Interviewer: What surface does the binder cover on this target, the RNA-binding protein Hfq from Microvirga?

Designer: It spans the N-terminal loop and the helix after it, along with a strand and the tail near the C-terminus. Every structure and change in binding we discuss is a computer prediction, not a measurement.

Interviewer: The target sequence is: MSAQSPATIQDVFLKHLRDNKLDVTMFLVNGIKLQGQVRQFVDFTVLLVQGSGTQVVYKHAISAINPAEPI

The starting binder, a nanobody, is: QVQLQESGGGLVQAGGSLRLSCAASGRTLSIKAQGWFRQAPGTEREFVAAIFRNRRPPYYADSVKGRFTISIDKAKNTVYLQMNSLKPEDTAVYYCAALTFTRRLIMIDYWGQGTQVTVSS

The predicted pose of the binder on its target:
């Protein structure tokens, strides 16, 4: 599945994280904290990877993303 | 909060050039990225260009790469879109947008009101 064109500046931010393989902490609205790198994102989801683990996260479930280095 | 105001739109002949400006005011220190989107009548809003304030290379849509250049004047809190070799299909309302972080945990997109660009054949 190819990456879509960004619809918002938030999508440009996700593209930046993926393209530069930045480590992030992703905070979910339910209080769960995930760590990893953005591998891909599409209309409604983000694919987050850590080691061999992969998680699909719905964009609406994300409250914040904290990159490990300044952007 | 952040307010964005576009300017520089207008009517131009195909092959011509135009420079759009996006002046930011308010909590401008919270801005991490800015960009341009456009929407023609009867179409979805599409991405044009974006730039991060950390000196990384700008991003461009394939349809404008090589013709449009995004740049920033940090002292004036103003982002520019230089549009060269304009085509009738570039006709659209151009919107400025900004991504902000508050306490680095919240991402908020802000949008301007739009400026019309019309390219006549």
């Amino acid at each position: 599945m190819s990456a879509q064109s960004p619809a918002t500046i938030q999508d440009v931010f996700l593209k930046h994280l993926r393209d530069n393989k930045l480590d992030v902490t992703m905070f979910l609205v339910n209080g769960i904290k995930l760590q990893g790198q953005v591998r891909q994102f599409v209309d409604f989801t983000v694919l987050l990877v850590q080691g061999s683990g992969t998680q699909v996260v719905y964009k609406h479930a994300i409250s914040a993303i904290n990159p490990a280095e300044p952007i | 909060q952040v307010q964005l105001q576009e300017s520089g739109g207008g009517l131009v002949q195909a092959g011509g050039s135009l420079r759009l400006s996006c002046a930011a005011s308010g909590r401008t220190l919270s801005i991490k990225a800015q960009g341009w989107f456009r929407q023609a009548p009867g179409t979805e809003r599409e991405f044009v260009a974006a730039i991060f304030r950390n000196r990384r290379p700008p991003y461009y849509a394939d349809s404008v790469k090589g013709r449009f250049t995004i740049s920033i004047d940090k002292a004036k809190n103003t982002v520019y879109l230089q549009m060269n070799s304009l085509k009738p299909e570039d006709t659209a309302v151009y919107y400025c947008a900004a991504l902000t972080f508050t306490r680095r945990l919240i991402m908020i997109d802000y949008w301007g009101q739009g400026t019309q660009v019309t390219v006549s054949s």

Numbering runs sequentially along each chain, with no antibody scheme. What happens with arginine in place of the binder's Leu105, in CDR3?

Designer: The modelled interaction is essentially unchanged. Neither the start nor this charged mutant has a reliable placement on the target, so the start remains the working design.

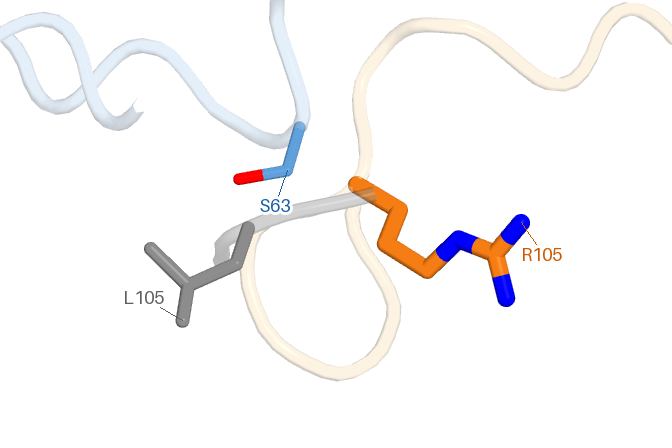
Arginine in place of Leu105 near target Ser63, with the old side chain gray, the new one orange and target residues blue. Throughout, dashed lines are the polar contacts of just the one model drawn; only those that persist from model to model count as bonds in the text.

Interviewer: And leucine in place of Arg56, in CDR2?

Designer: No real predicted change. Trading the positive charge for a hydrophobic side chain leaves the docking just as uncertain.

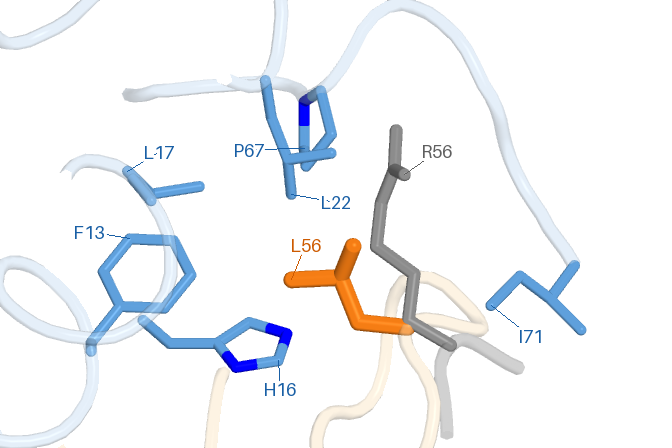
Leucine in place of Arg56, with target residues including Phe13, His16 and Ile71.

Interviewer: What about tyrosine in place of Gly35, in CDR1?

Designer: The modelled interaction gets weaker. This puts a large ring where there was no side chain, but without a dependable pose, contacts cannot explain the result.

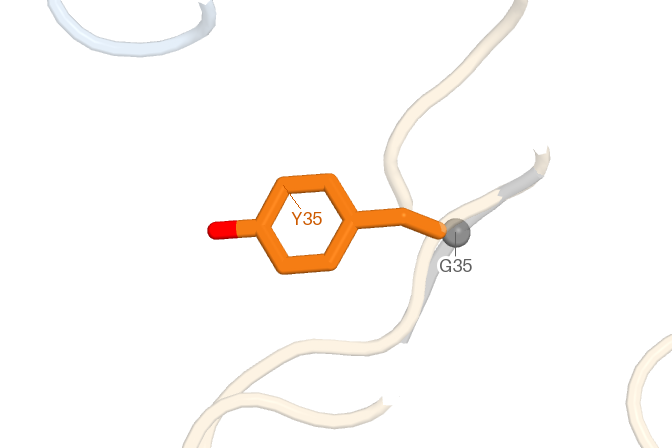
Tyrosine in place of Gly35, with no target residue close enough to draw.

Interviewer: And aspartate in place of that same Gly35?

Designer: Also a predicted loss, with the pose still unsettled. Since both a ring and a small acid do worse, this position may have little room for a side chain.

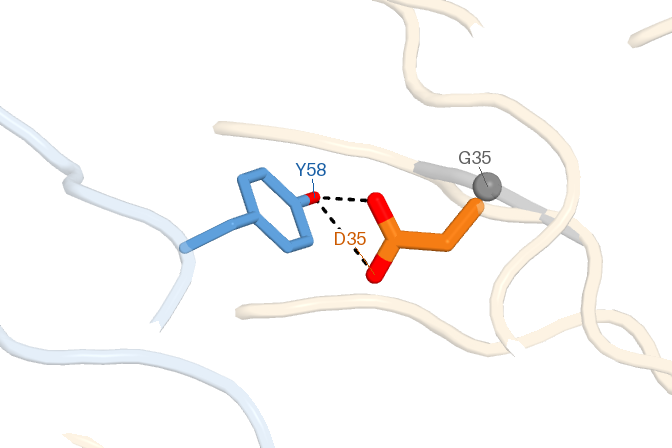
Aspartate in place of Gly35, with target Tyr58.

Interviewer: How does phenylalanine in place of Asp109, in CDR3, fare?

Designer: Predicted binding weakens. The ring cannot accept hydrogen bonds as aspartate does, though neither version docks clearly enough to show whether that matters.

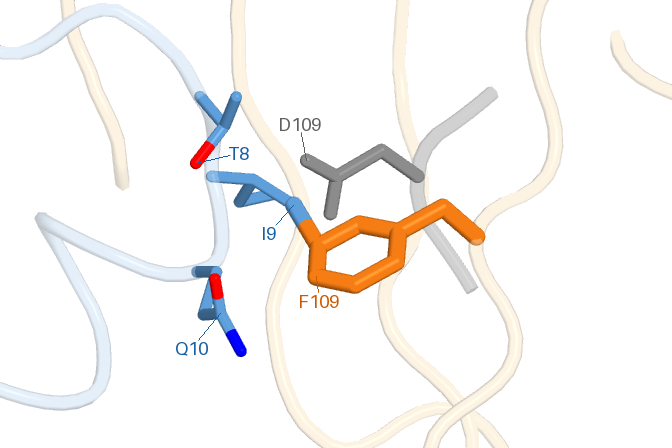
Phenylalanine in place of Asp109, with target Thr8, Ile9 and Gln10.

Interviewer: Serine in place of Ala97, at the base of CDR3?

Designer: The modelled interaction stays about level. The mutant does take a defined pose, with the small serine against the target's Ile9, but the replacement is not kept.

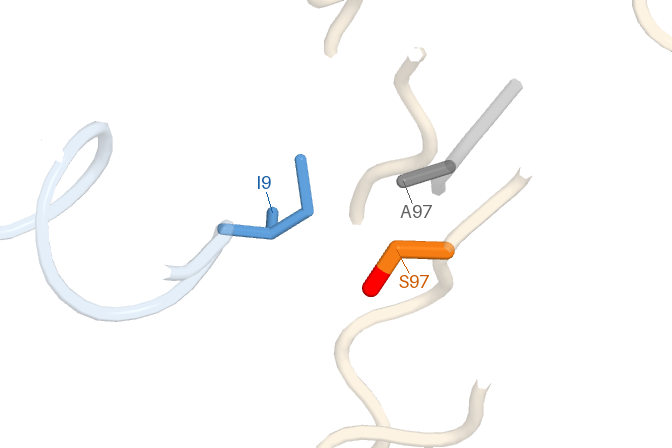
Serine in place of Ala97, with target Ile9.

Interviewer: What does tyrosine in place of Arg56 do?

Designer: It makes little predicted difference. Like leucine there, it leaves the binder without a trustworthy position on the target.

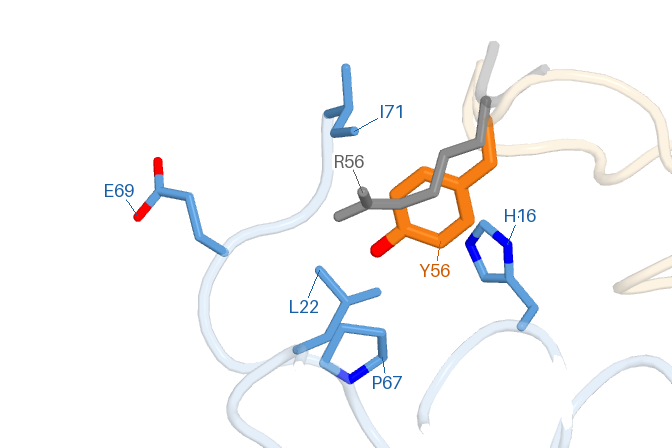
Tyrosine in place of Arg56, with target residues including His16, Pro67 and Ile71.

Interviewer: And aspartate in place of Ala50, in CDR2?

Designer: That brings a predicted loss. Burying a charge where a methyl group sat could be costly, but both poses are too uncertain to confirm it. The working design is still the start.

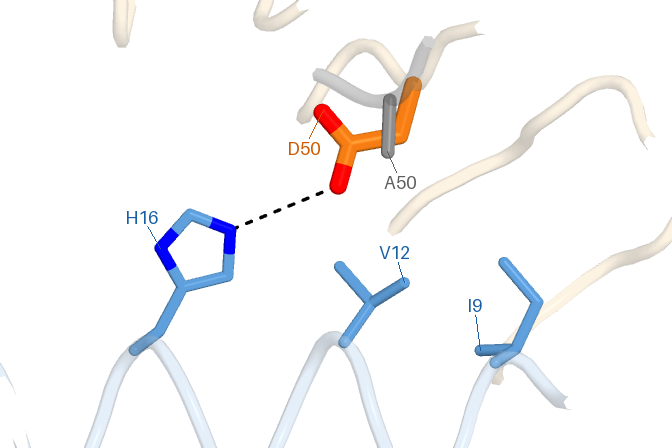
Aspartate in place of Ala50, with target Ile9, Val12 and His16.

Interviewer: What about valine in place of Lys32, in CDR1?

Designer: The modelled interaction gets much stronger. The binder now settles into a defined pose, with Val32 just grazing the target's Phe13. So light a touch hardly explains the gain; perhaps removing a long, charged side chain lets the binder approach this hydrophobic face. This mutant becomes the working design.

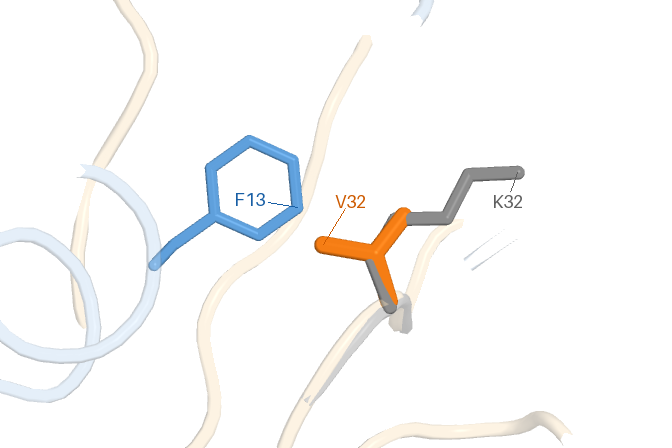
Valine in place of Lys32, with target Phe13.

Interviewer: On that background, arginine in place of Asn54, in CDR2?

Designer: A large predicted loss. Asn54 has no consistent contact, whereas arginine lies against the target's Pro70 and Ile71. Other contacts form too, but the binder's Thr102 loses its hydrogen bonds to target Ser63, and its Arg103 leaves target Phe27. I infer that the longer side chain shifts the binder at the expense of CDR3's hold.

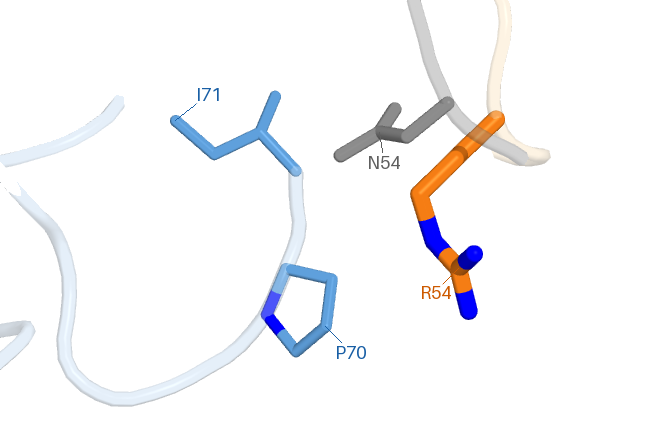
Arginine in place of Asn54, with target Pro70 and Ile71.

Interviewer: And serine in place of Pro57, also in CDR2?

Designer: Here the modelled interaction strengthens. The proline makes no lasting contact, and serine only brushes the target's Ile71. Nearby, though, the binder's Arg55 now hydrogen-bonds to the backbone of target Pro70 and Ile71 and rests against Ile71, while its Arg56 leaves target His16. Removing the rigid proline probably lets the loop fit the target's tail. Ser57 joins Val32 in the working design.

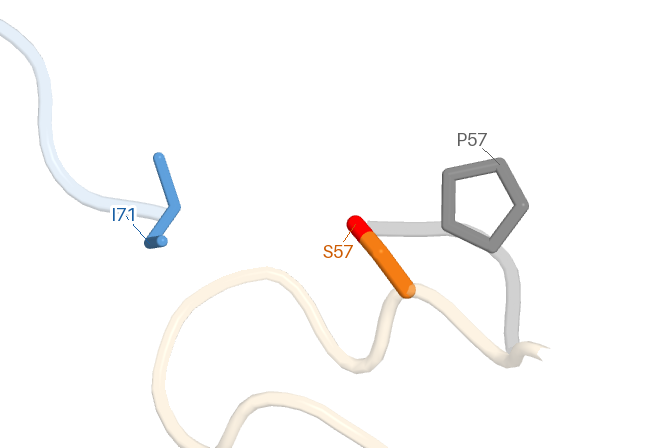
Serine in place of Pro57, with target Ile71.

Interviewer: What comes of glutamate in place of Thr100, in CDR3?

Designer: Predicted binding falls sharply. Neither residue holds a regular contact with the target, so the effect looks indirect. Some packing appears elsewhere, but the binder's Arg55 lets go of target Ile71 and its Phe101 comes off target Ala64. The longer, charged side chain may disturb how the loops sit.

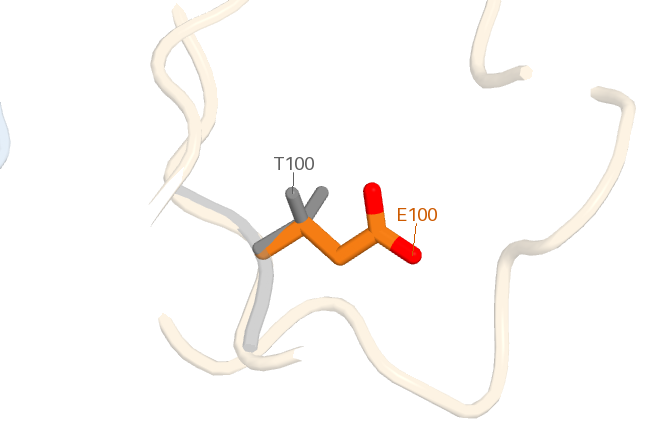
Glutamate in place of Thr100, with no target residue close enough to draw.

Interviewer: And glycine in place of Arg104, in the same loop?

Designer: A predicted gain. The arginine only skims the target's Val29 and Ser63. With glycine, the binder's backbone at both Gly104 and Leu105 hydrogen-bonds to Ser63, although its Thr102 gives up a backbone-to-backbone bond there. Glycine's flexibility plausibly lets the loop turn closely around that serine. The working design now carries Gly104 too.

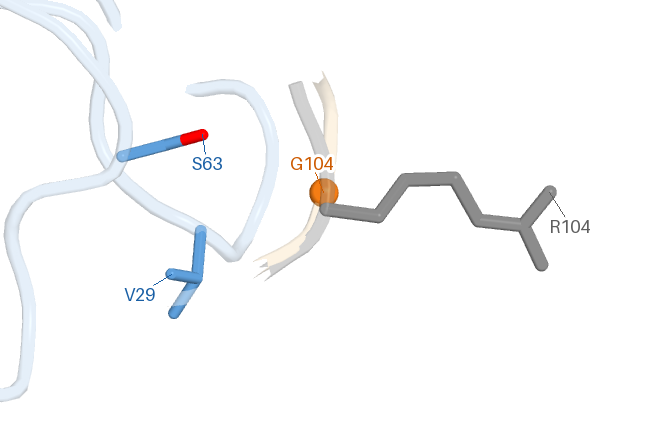
Glycine in place of Arg104, with target Val29 and Ser63.

Interviewer: How about leucine in place of Phe101, in CDR3?

Designer: The modelled interaction gets much weaker. Phenylalanine nestles against the target's Phe13, Ala64 and Ile65, while leucine scarcely reaches its Ala64 and Asn66. The binder's Thr102 and Met107 lose hydrogen bonds to target Ser63 and Ile62, and a new salt bridge from binder Arg55 to target Glu69 does not compensate. Being hydrophobic is apparently not enough here.

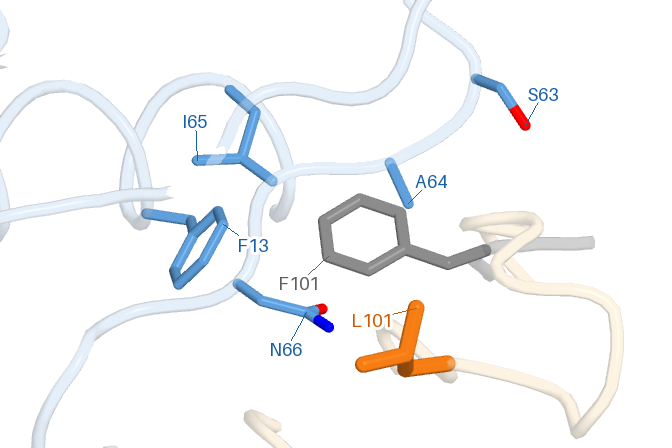
Leucine in place of Phe101, with target residues including Phe13, Ala64 and Asn66.

Interviewer: What happens with tyrosine in place of Asp109?

Designer: There is a steep predicted loss. In the working design, Asp109 sits against the target's Thr8 and Ile9 and hydrogen-bonds to the backbone of its Ile9 and Gln10. With tyrosine, no reliable pose remains. A small acid suits the exposed backbone NH groups at the start of a helix, which may explain why both aromatic replacements here do worse.

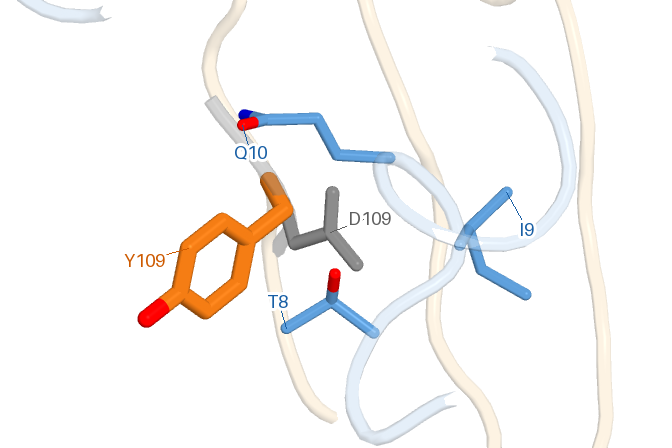
Tyrosine in place of Asp109, with target Thr8, Ile9 and Gln10.

Interviewer: And aspartate in place of Phe101?

Designer: Modelled binding is far weaker. The ring's packing disappears, aspartate finds no stable partner, and the binder's Thr102, Gly104 and Leu105 all lose their hydrogen bonds to target Ser63. A short, charged side chain seems unable to anchor the loop on this hydrophobic patch.

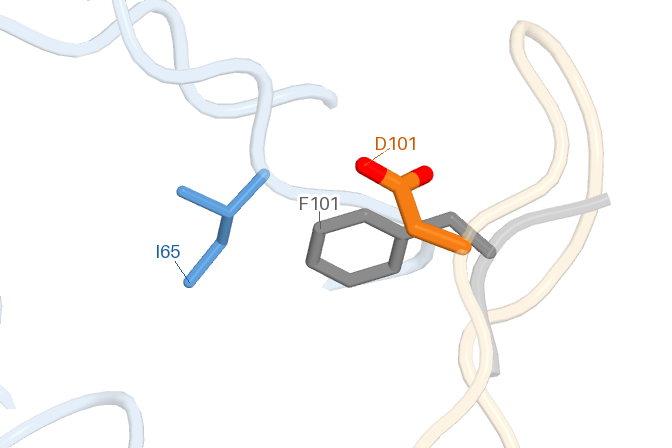
Aspartate in place of Phe101, with target Ile65.

Interviewer: What about tryptophan in place of Phe101?

Designer: That too is a large predicted loss. Tryptophan keeps contact with the target's Ala64 but not its Phe13 or Ile65, and the binder's Met107 newly meets target Ser63. With smaller, charged and larger residues all doing worse, the site appears to match phenylalanine's size and shape.

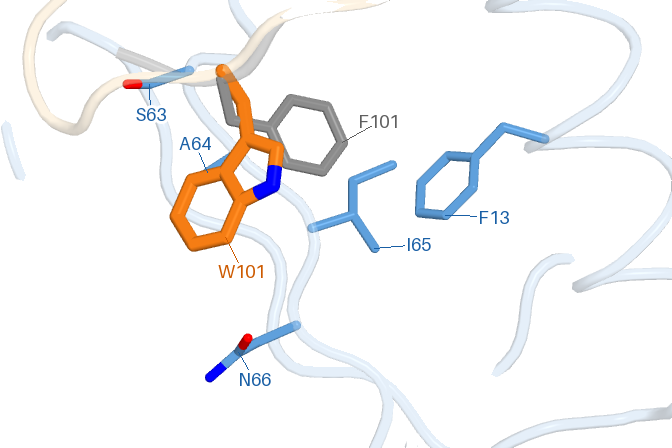
Tryptophan in place of Phe101, with target residues including Phe13, Ala64 and Ile65.

Interviewer: Which design comes out best overall?

Designer: The one with valine in place of Lys32, serine in place of Pro57 and glycine in place of Arg104. Its modelled interaction is far stronger than the start's, and its interface is predicted with confidence.

Its sequence is: QVQLQESGGGLVQAGGSLRLSCAASGRTLSIVAQGWFRQAPGTEREFVAAIFRNRRSPYYADSVKGRFTISIDKAKNTVYLQMNSLKPEDTAVYYCAALTFTRGLIMIDYWGQGTQVTVSS

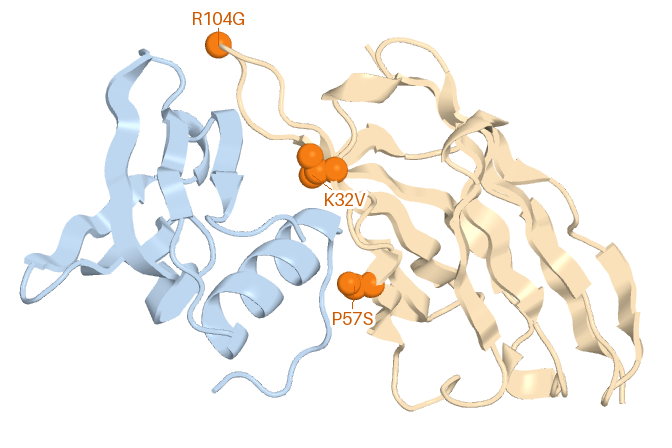
The whole final complex, with the target pale blue, the binder pale orange and the side chains that differ from the start as orange spheres.

Interviewer: So what does this target want from a binder?

Designer: The predictions favor hydrophobic cover for the target's helix at Ile9, Val12 and Phe13, supplied by the binder's Phe37, Phe47, Ala50, Phe52, Ala97 and Leu99. They favor phenylalanine at binder position 101, bridging that helix and the target's strand, and aspartate at 109 to meet the backbone where the helix begins.

Backbone hydrogen bonds supply much of the rest. The binder's Thr102, Gly104 and Leu105 engage target Ser63, its Met107 pairs with target Ile62, and its Arg55 holds the target's tail. The binder's Tyr59 adds a side-chain hydrogen bond to target His16.

Small residues at binder positions 32, 57 and 104 seem to let these contacts form. The predictions argue against rings at 109, arginine at 54, acids at 50 or 100, and replacing Gly35 or Phe101. Above all, they disfavor replacements that pull CDR3 off the target's strand, even when new contacts appear elsewhere.